# Shaping a minibinder for a winged-helix protein

The target is the Ribonuclease R winged-helix domain-containing protein from Halobacteria.

Target sequence: MTGNDDSILEYLAERDVALSPRGLDINLEREGIGISYRTINRRLKQLHEKGLVEKGDGDKGWYIISDKGHKYLEGDLDASELEDDGDNDGQ

Starting binder: SEEEPPSEVDLYAYELEFLDDSIEELRESIAELREQIAETESPQIRRALTNALNVAIAMLERKIREAQ

Modelled complex:
């Protein structure tokens, strides 16, 4: 997980929007968050593999935050329920 | 940033998402969104997909009018 991951997840969670990497790039830039498209695309794929976002469109690839992603951001996870992030993924 | 009830900023985000889509791409996205809305059990995901669907429908109608 990186700081860019938190910015991406917070944006998706706060509005409950489903966006493509391109749409997210444009929208984050509007918020003053300068994450490059290449970085956004790479981080979204990582977040999807960690179960923190879901990918809805098979061809266009849009993303929406998952229930795990919401729990991650809000700190509603018990310390024992801390999941995802690369550390918990492979174990 | 701002977190209001579905605001014009959130709707604008969806408008940017679909602005470059062709009529055919919008129709495909609408069908896909409807299927995913029916499949999801998450209220949060369902709400987001429904909002996207409504914007996609509005954009489709707009593009059809522009092509007339």
């Amino acid at each position: 997980m990186t700081g860019n991951d938190d910015s991406i997840l917070e944006y998706l969670a706060e509005r409950d929007v489903a966006l493509s990497p391109r749409g997210l790039d444009i929208n984050l830039e509007r918020e003053g968050i300068g994450i490059s498209y290449r970085t956004i695309n790479r981080r979204l794929k990582q977040l999807h593999e960690k179960g923190l976002v879901e990918k809805g469109d098979g061809d266009k690839g849009w993303y929406i935050i998952s229930d795990k992603g919401h729990k991650y951001l809000e700190g509603d996870l018990d310390a024992s329920e801390l999941e995802d992030d690369g550390d918990n993924d492979g174990q | 940033s701002e977190e209001e009830p579905p605001s014009e900023v959130d709707l604008y985000a969806y408008e940017l998402e679909f602005l470059d889509d062709s009529i055919e791409e919008l129709r495909e996205s609408i069908a896909e969104l409807r299927e995913q809305i029916a499949e999801t059990e998450s209220p949060q995901i369902r709400r987001a997909l429904t909002n996207a669907l409504n914007v996609a429908i509005a954009m489709l109608e707009r593009k059809i009018r522009e092509a007339q």

All structures and outcomes here are computed rather than measured, so real binding may differ.

## The second and third helices

We begin with Q36I on the binder's second helix, where Gln36 rests against the target's Gly56. Predicted binding is unchanged. Isoleucine leans on target Asp57 instead, apparently an even trade. The starting design remains our template, the best design so far, on which each step is built.

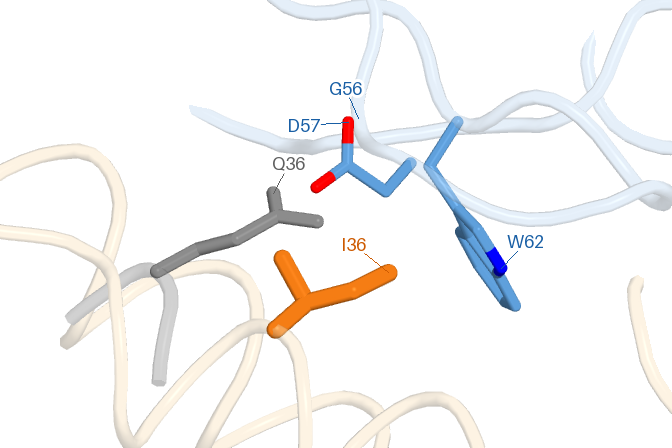
Q36I, with the old side chain gray, the new one orange, and target Gly56, Asp57 and Trp62 blue. Only one of the repeated predictions is pictured each time, with dashes for its possible hydrogen bonds; only those that persist from model to model count as bonds in the text.

Next door, E35R reverses the charge of Glu35, which has no lasting contact with the target. The variant ranks level with the template and is set aside. Arginine finds no partner either, although binder Glu32 now touches target Trp62.

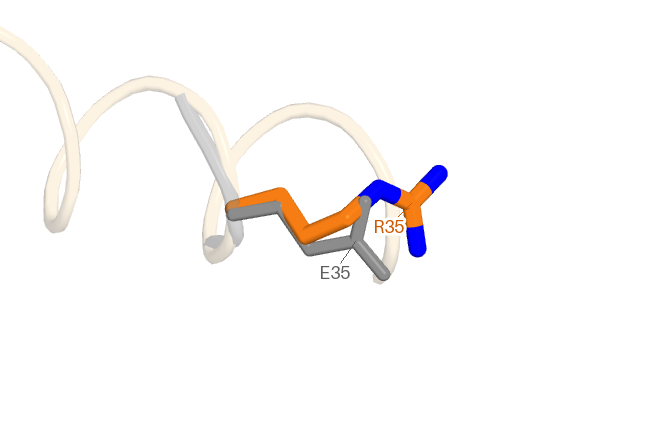
E35R, with the old binder laid onto the new pose and no target residue near enough to draw.

On the third helix, Ile45 sits against target Ile64, and we try I45L. This is predicted to strengthen binding greatly, and it becomes the template. Leucine keeps that contact and also reaches target Lys55. Elsewhere, binder Val9 meets target Arg15, while target Trp62 gains a hydrogen bond from binder Glu17 and packing from binder Ser29. Moving the side chain's branch one carbon outward probably lets the whole binder settle differently.

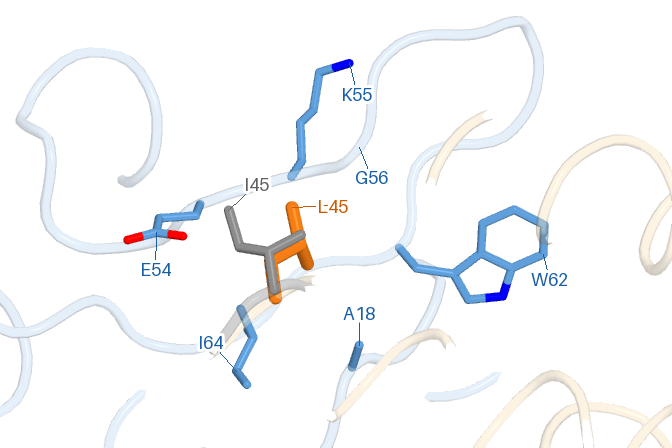
I45L near target Lys55, Trp62 and Ile64, with the old binder laid onto the new pose.

## Facing the target's Asn27, Trp62 and Val17

Now take A13L on the first helix, where the backbone of Ala13 hydrogen-bonds to target Asn27. The variant scores far below the template. It can no longer be placed reliably on the target, which suggests that this close approach leaves too little room for leucine.

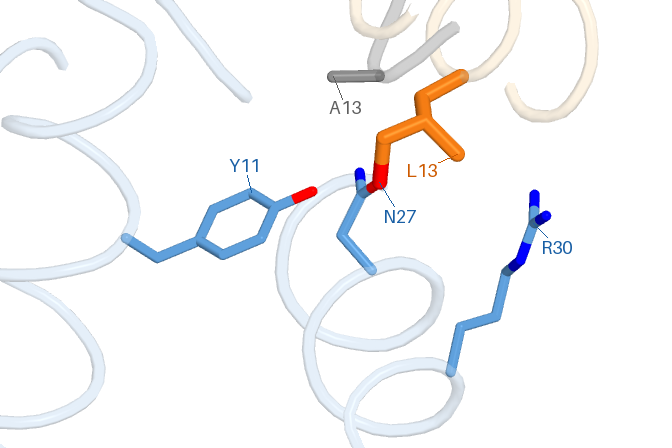
A13L beside target Tyr11, Asn27 and Arg30.

E32R replaces a second-helix glutamate that touches target Gly58 and Trp62 and hydrogen-bonds to the backbone of Asp59. Predicted binding is sharply reduced. Arginine only grazes Gly58, and Trp62 loses its bond to binder Glu17 and its contact with binder Ser29. It lies against the binder's first helix instead, seemingly a poor substitute.

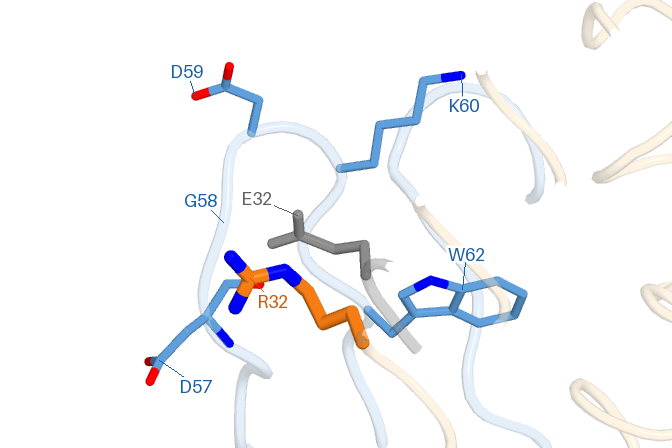
E32R beside target Gly58, Asp59, Lys60 and Trp62.

We return to E35R, now with Leu45 in place and Glu35 still lacking a steady partner. This time it ranks higher and joins the template. Arginine makes no lasting contact, and binder Tyr14 slips off target Leu19, so the contacts do not explain the gain.

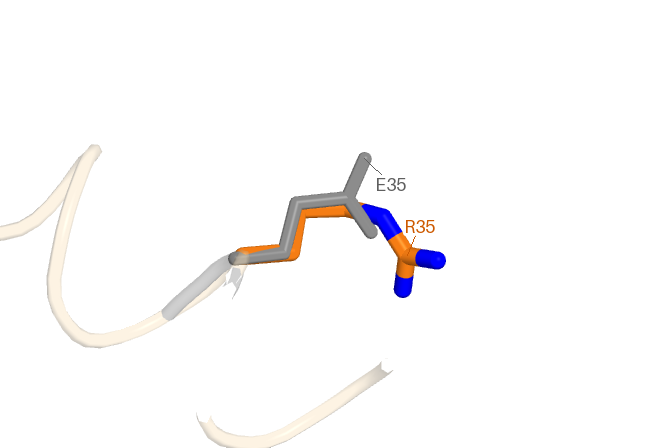
E35R, with no target residue within drawing distance.

Back on the first helix, D10L replaces an aspartate lying against target Val17. The mutation is predicted to be harmless but no help, so we leave it. Leucine touches the same valine, and contacts gained and lost elsewhere appear to cancel.

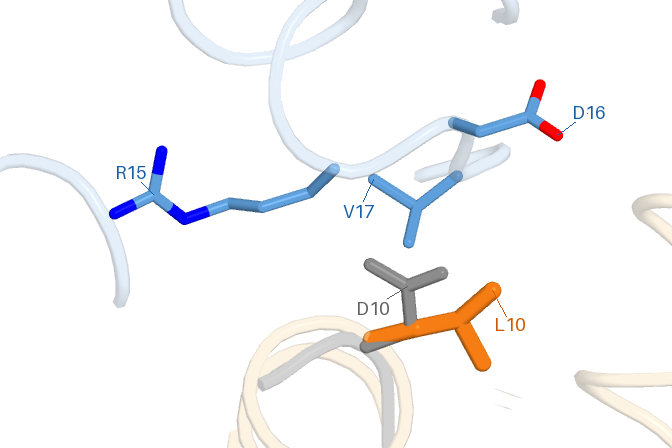
D10L beside target Arg15, Asp16 and Val17.

E32R comes up again, on a template that carries Arg35 and whose Glu32 rests on target Trp62. It ranks far lower once more. Arginine holds on to nothing, and Trp62 again loses its hydrogen bond to binder Glu17 and its packing with binder Ser29. Glu32 probably helps maintain that arrangement.

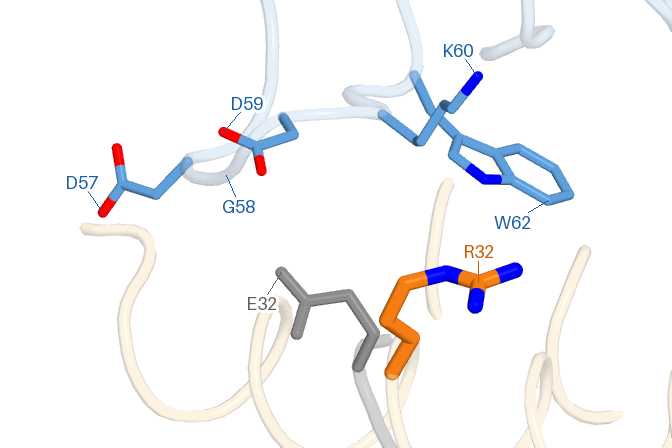
E32R near the target loop residues Asp57 to Lys60 and Trp62.

The next step pairs V9A with D10T, where Val9 touches target Arg15 and Asp10 touches target Val17. Predicted binding is improved, and both mutations enter the template. Alanine scarcely reaches Arg15, but threonine hydrogen-bonds to that residue's backbone while staying against Val17. Binder Tyr14 and Glu17 also pick up target Leu19. Compact side chains may seat this helix better, though we cannot credit either mutation alone.

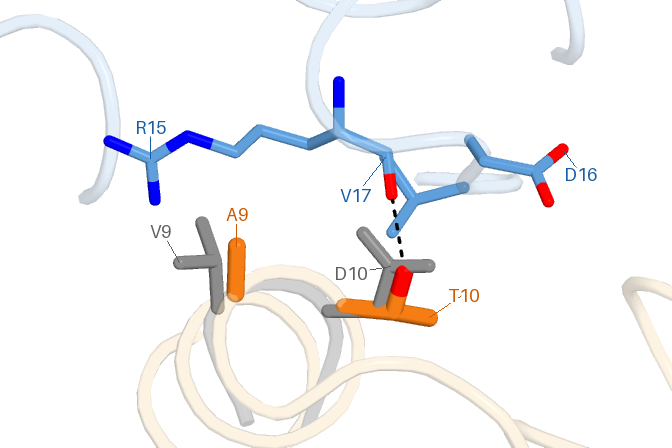
V9A and D10T opposite target Arg15, Asp16 and Val17.

## Around the target's Trp62 and Ile64

Binder Leu33, on the second helix, lies against target Trp62, and L33F puts an aromatic ring there. The variant scores below the template. Phenylalanine only brushes the tryptophan, which loses its bond to binder Glu17 and its packing with binder Ser29 and Glu32. The larger, flatter side chain probably fits this space less well.

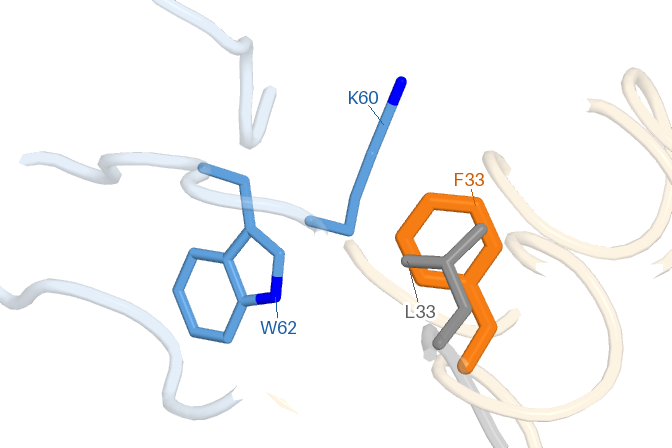
L33F beside target Lys60 and Trp62.

L33R gives that same neighbor of target Trp62 a long, charged side chain. This is predicted to weaken binding severely. Arginine hardly meets the ring, and the same surrounding contacts disappear despite new hydrogen bonds from binder Gln36 and Gln44. Together, these steps suggest that both leucine's shape and its nonpolar character matter.

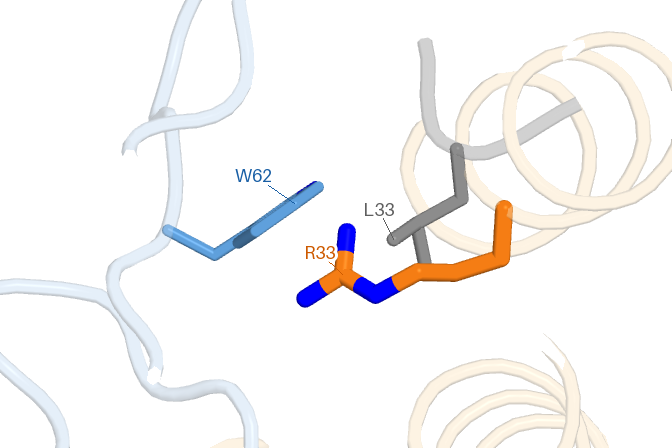
L33R beside target Trp62.

On the third helix, Gln44 touches target Ile64 and hydrogen-bonds to the backbone of Ile65. With Q44M, the ranking hardly moves, and the template stands. Methionine keeps the packing without the bond, so that bond seems dispensable.

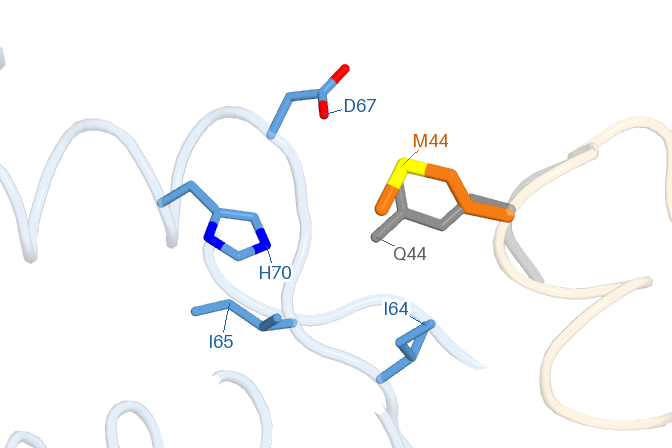
Q44M near target Ile64, Ile65, Asp67 and His70.

## The first helix and the loop beyond it

Y14P and F18V now arrive together. Tyr14 covers target Val17 and Leu19 and hydrogen-bonds to the backbone of Ala18, while Phe18 just skims target Trp62. The pair is predicted to be very harmful, and no dependable bound arrangement emerges. Proline removes the tyrosine ring and may distort the helix, but this step cannot separate the two mutations.

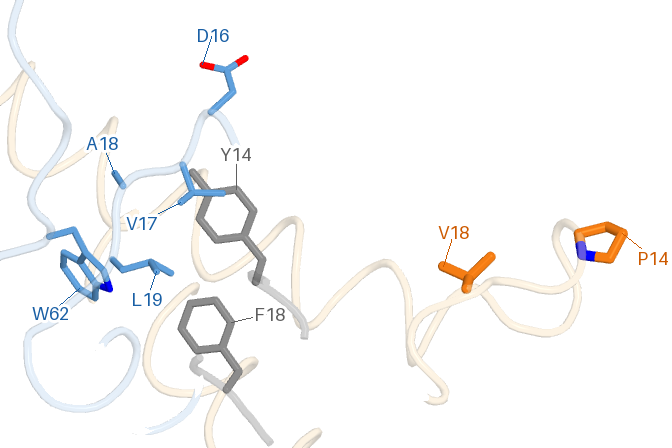
Y14P and F18V laid onto the template's pose, near target Val17, Ala18, Leu19 and Trp62.

F18K changes only the phenylalanine, with its glancing contact to target Trp62. This variant also ranks far below the template, and its position on the target is uncertain. So slight a contact does not explain the loss; perhaps Phe18 supports the binder's own fold.

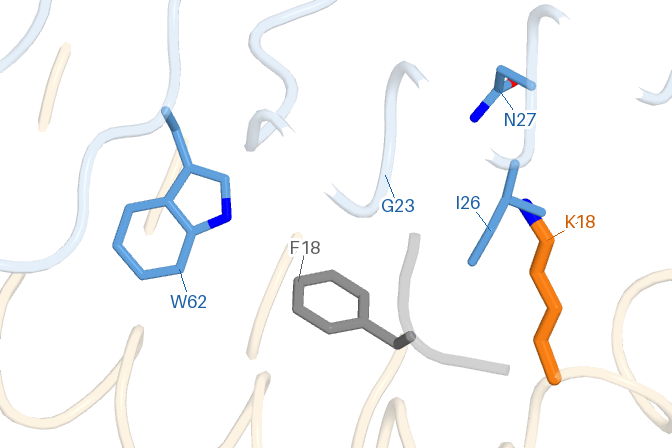
F18K laid onto the template's pose, near target Gly23, Ile26, Asn27 and Trp62.

T10S trims a methyl group from the threonine that touches target Val17 and bonds to the backbone of Arg15. Predicted binding is about the same, and threonine stays. Serine only brushes target Arg15, Asp16 and Val17, but binder Ala13 now meets that valine and may compensate. Threonine's particular contacts therefore seem optional.

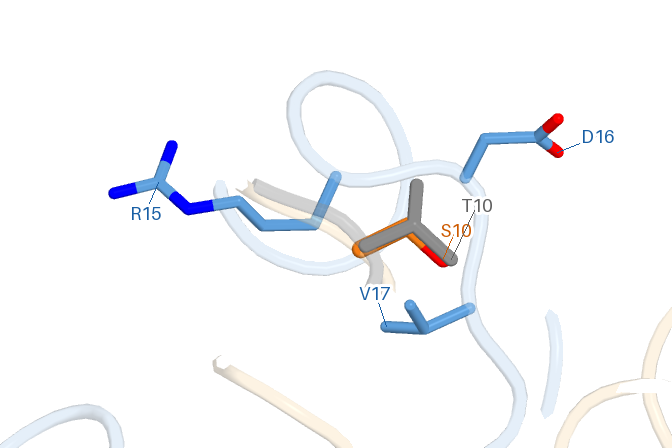
T10S opposite target Arg15, Asp16 and Val17.

In the following loop, D20E lengthens an aspartate that scarcely reaches target Arg22 and Ile26. It scores level with the template and is not kept. Glutamate does form a salt bridge with Arg22, but the cost of ordering and desolvating these side chains may offset it.

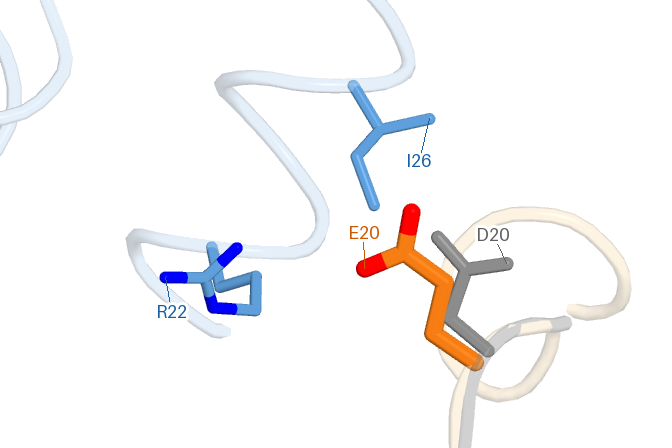
D20E beside target Arg22 and Ile26.

## Along the target's loops

Consider E17M. Binder Glu17 lies against target Leu19, Ser20 and Gly23, and hydrogen-bonds to Trp62 and to both the backbone and side chain of Ser20. Predicted binding is reduced. Methionine still touches Leu19, Gly23 and Trp62 but makes none of those bonds, so filling the space is apparently not enough.

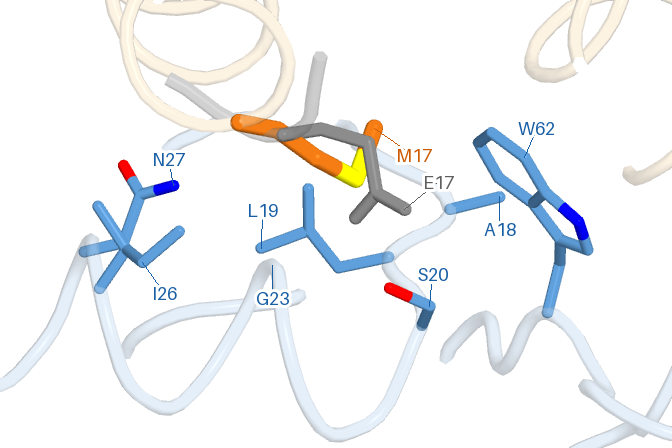
E17M among target Leu19, Ser20, Gly23 and Trp62.

Q36E and Q44R give two glutamines opposite charges. Gln36 touches target Gly56 and Trp62 and bonds to the backbone of Lys60, while Gln44 meets target Ile64 and the backbone of Ile65. The pair ranks far lower and is dropped. Arg44 keeps its backbone bond and adds a salt bridge to target Asp67 and a hydrogen bond to His70. Glu36 switches to the backbone of target Gly58, and Trp62 loses its bond to binder Glu17 and its packing with binder Ser29 and Glu32. That disruption probably outweighs the additions, though neither mutation is tested alone.

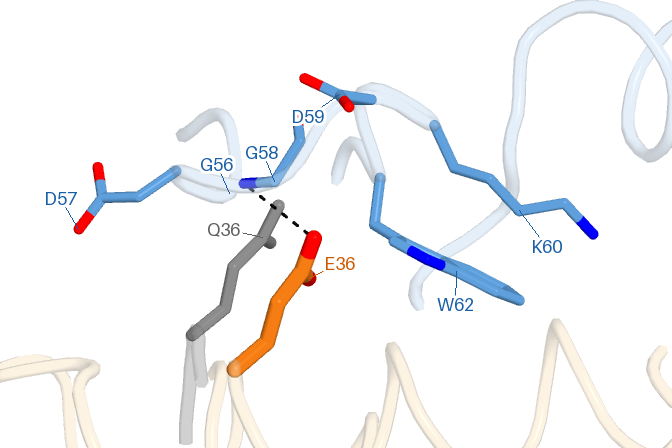
Q36E beside target Gly56, Gly58, Lys60 and Trp62.

## The whole interface

The best design carries I45L, E35R, V9A and D10T, and it ranks far above the start.

Final binder: SEEEPPSEATLYAYELEFLDDSIEELRESIAELRRQIAETESPQLRRALTNALNVAIAMLERKIREAQ

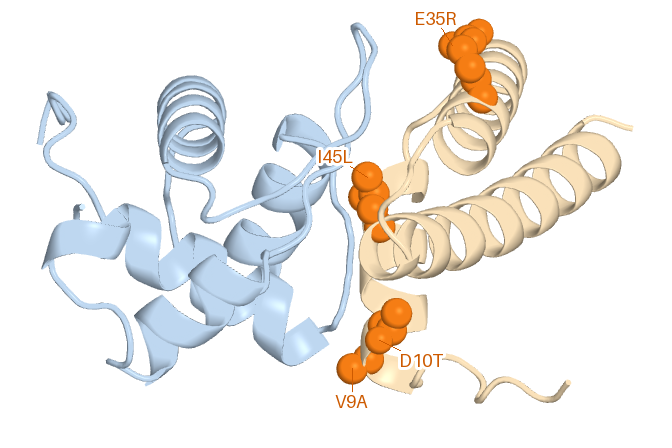
The final complex, with the target pale blue, the binder pale orange, and the side chains changed by V9A, D10T, E35R and I45L as orange spheres.

So what does this target want? The predictions favor a binder that surrounds target Trp62, with Glu17 supplying a hydrogen bond and Ser29, Glu32, Leu33 and Gln36 lying against it. They prefer glutamate at binder position 17, where it also bonds to target Ser20, and leucine at both 33 and 45, the latter reaching target Lys55 and Ile64.

Along the binder's first helix, they favor a small residue at 13 and keeping the aromatic pair Tyr14 and Phe18, with the tyrosine covering target Val17 and Leu19. Alanine at 9 does well with threonine or serine at 10. Arg35 is favored once Leu45 is present, for no evident reason.

The predictions argue against bulk at 13, lysine at 18, arginine at 32 or 33, and phenylalanine at 33. Binder positions 10, 20 and 44 tolerate some change, but an added salt bridge is no assurance of better predicted binding, especially when the arrangement around target Trp62 is disturbed.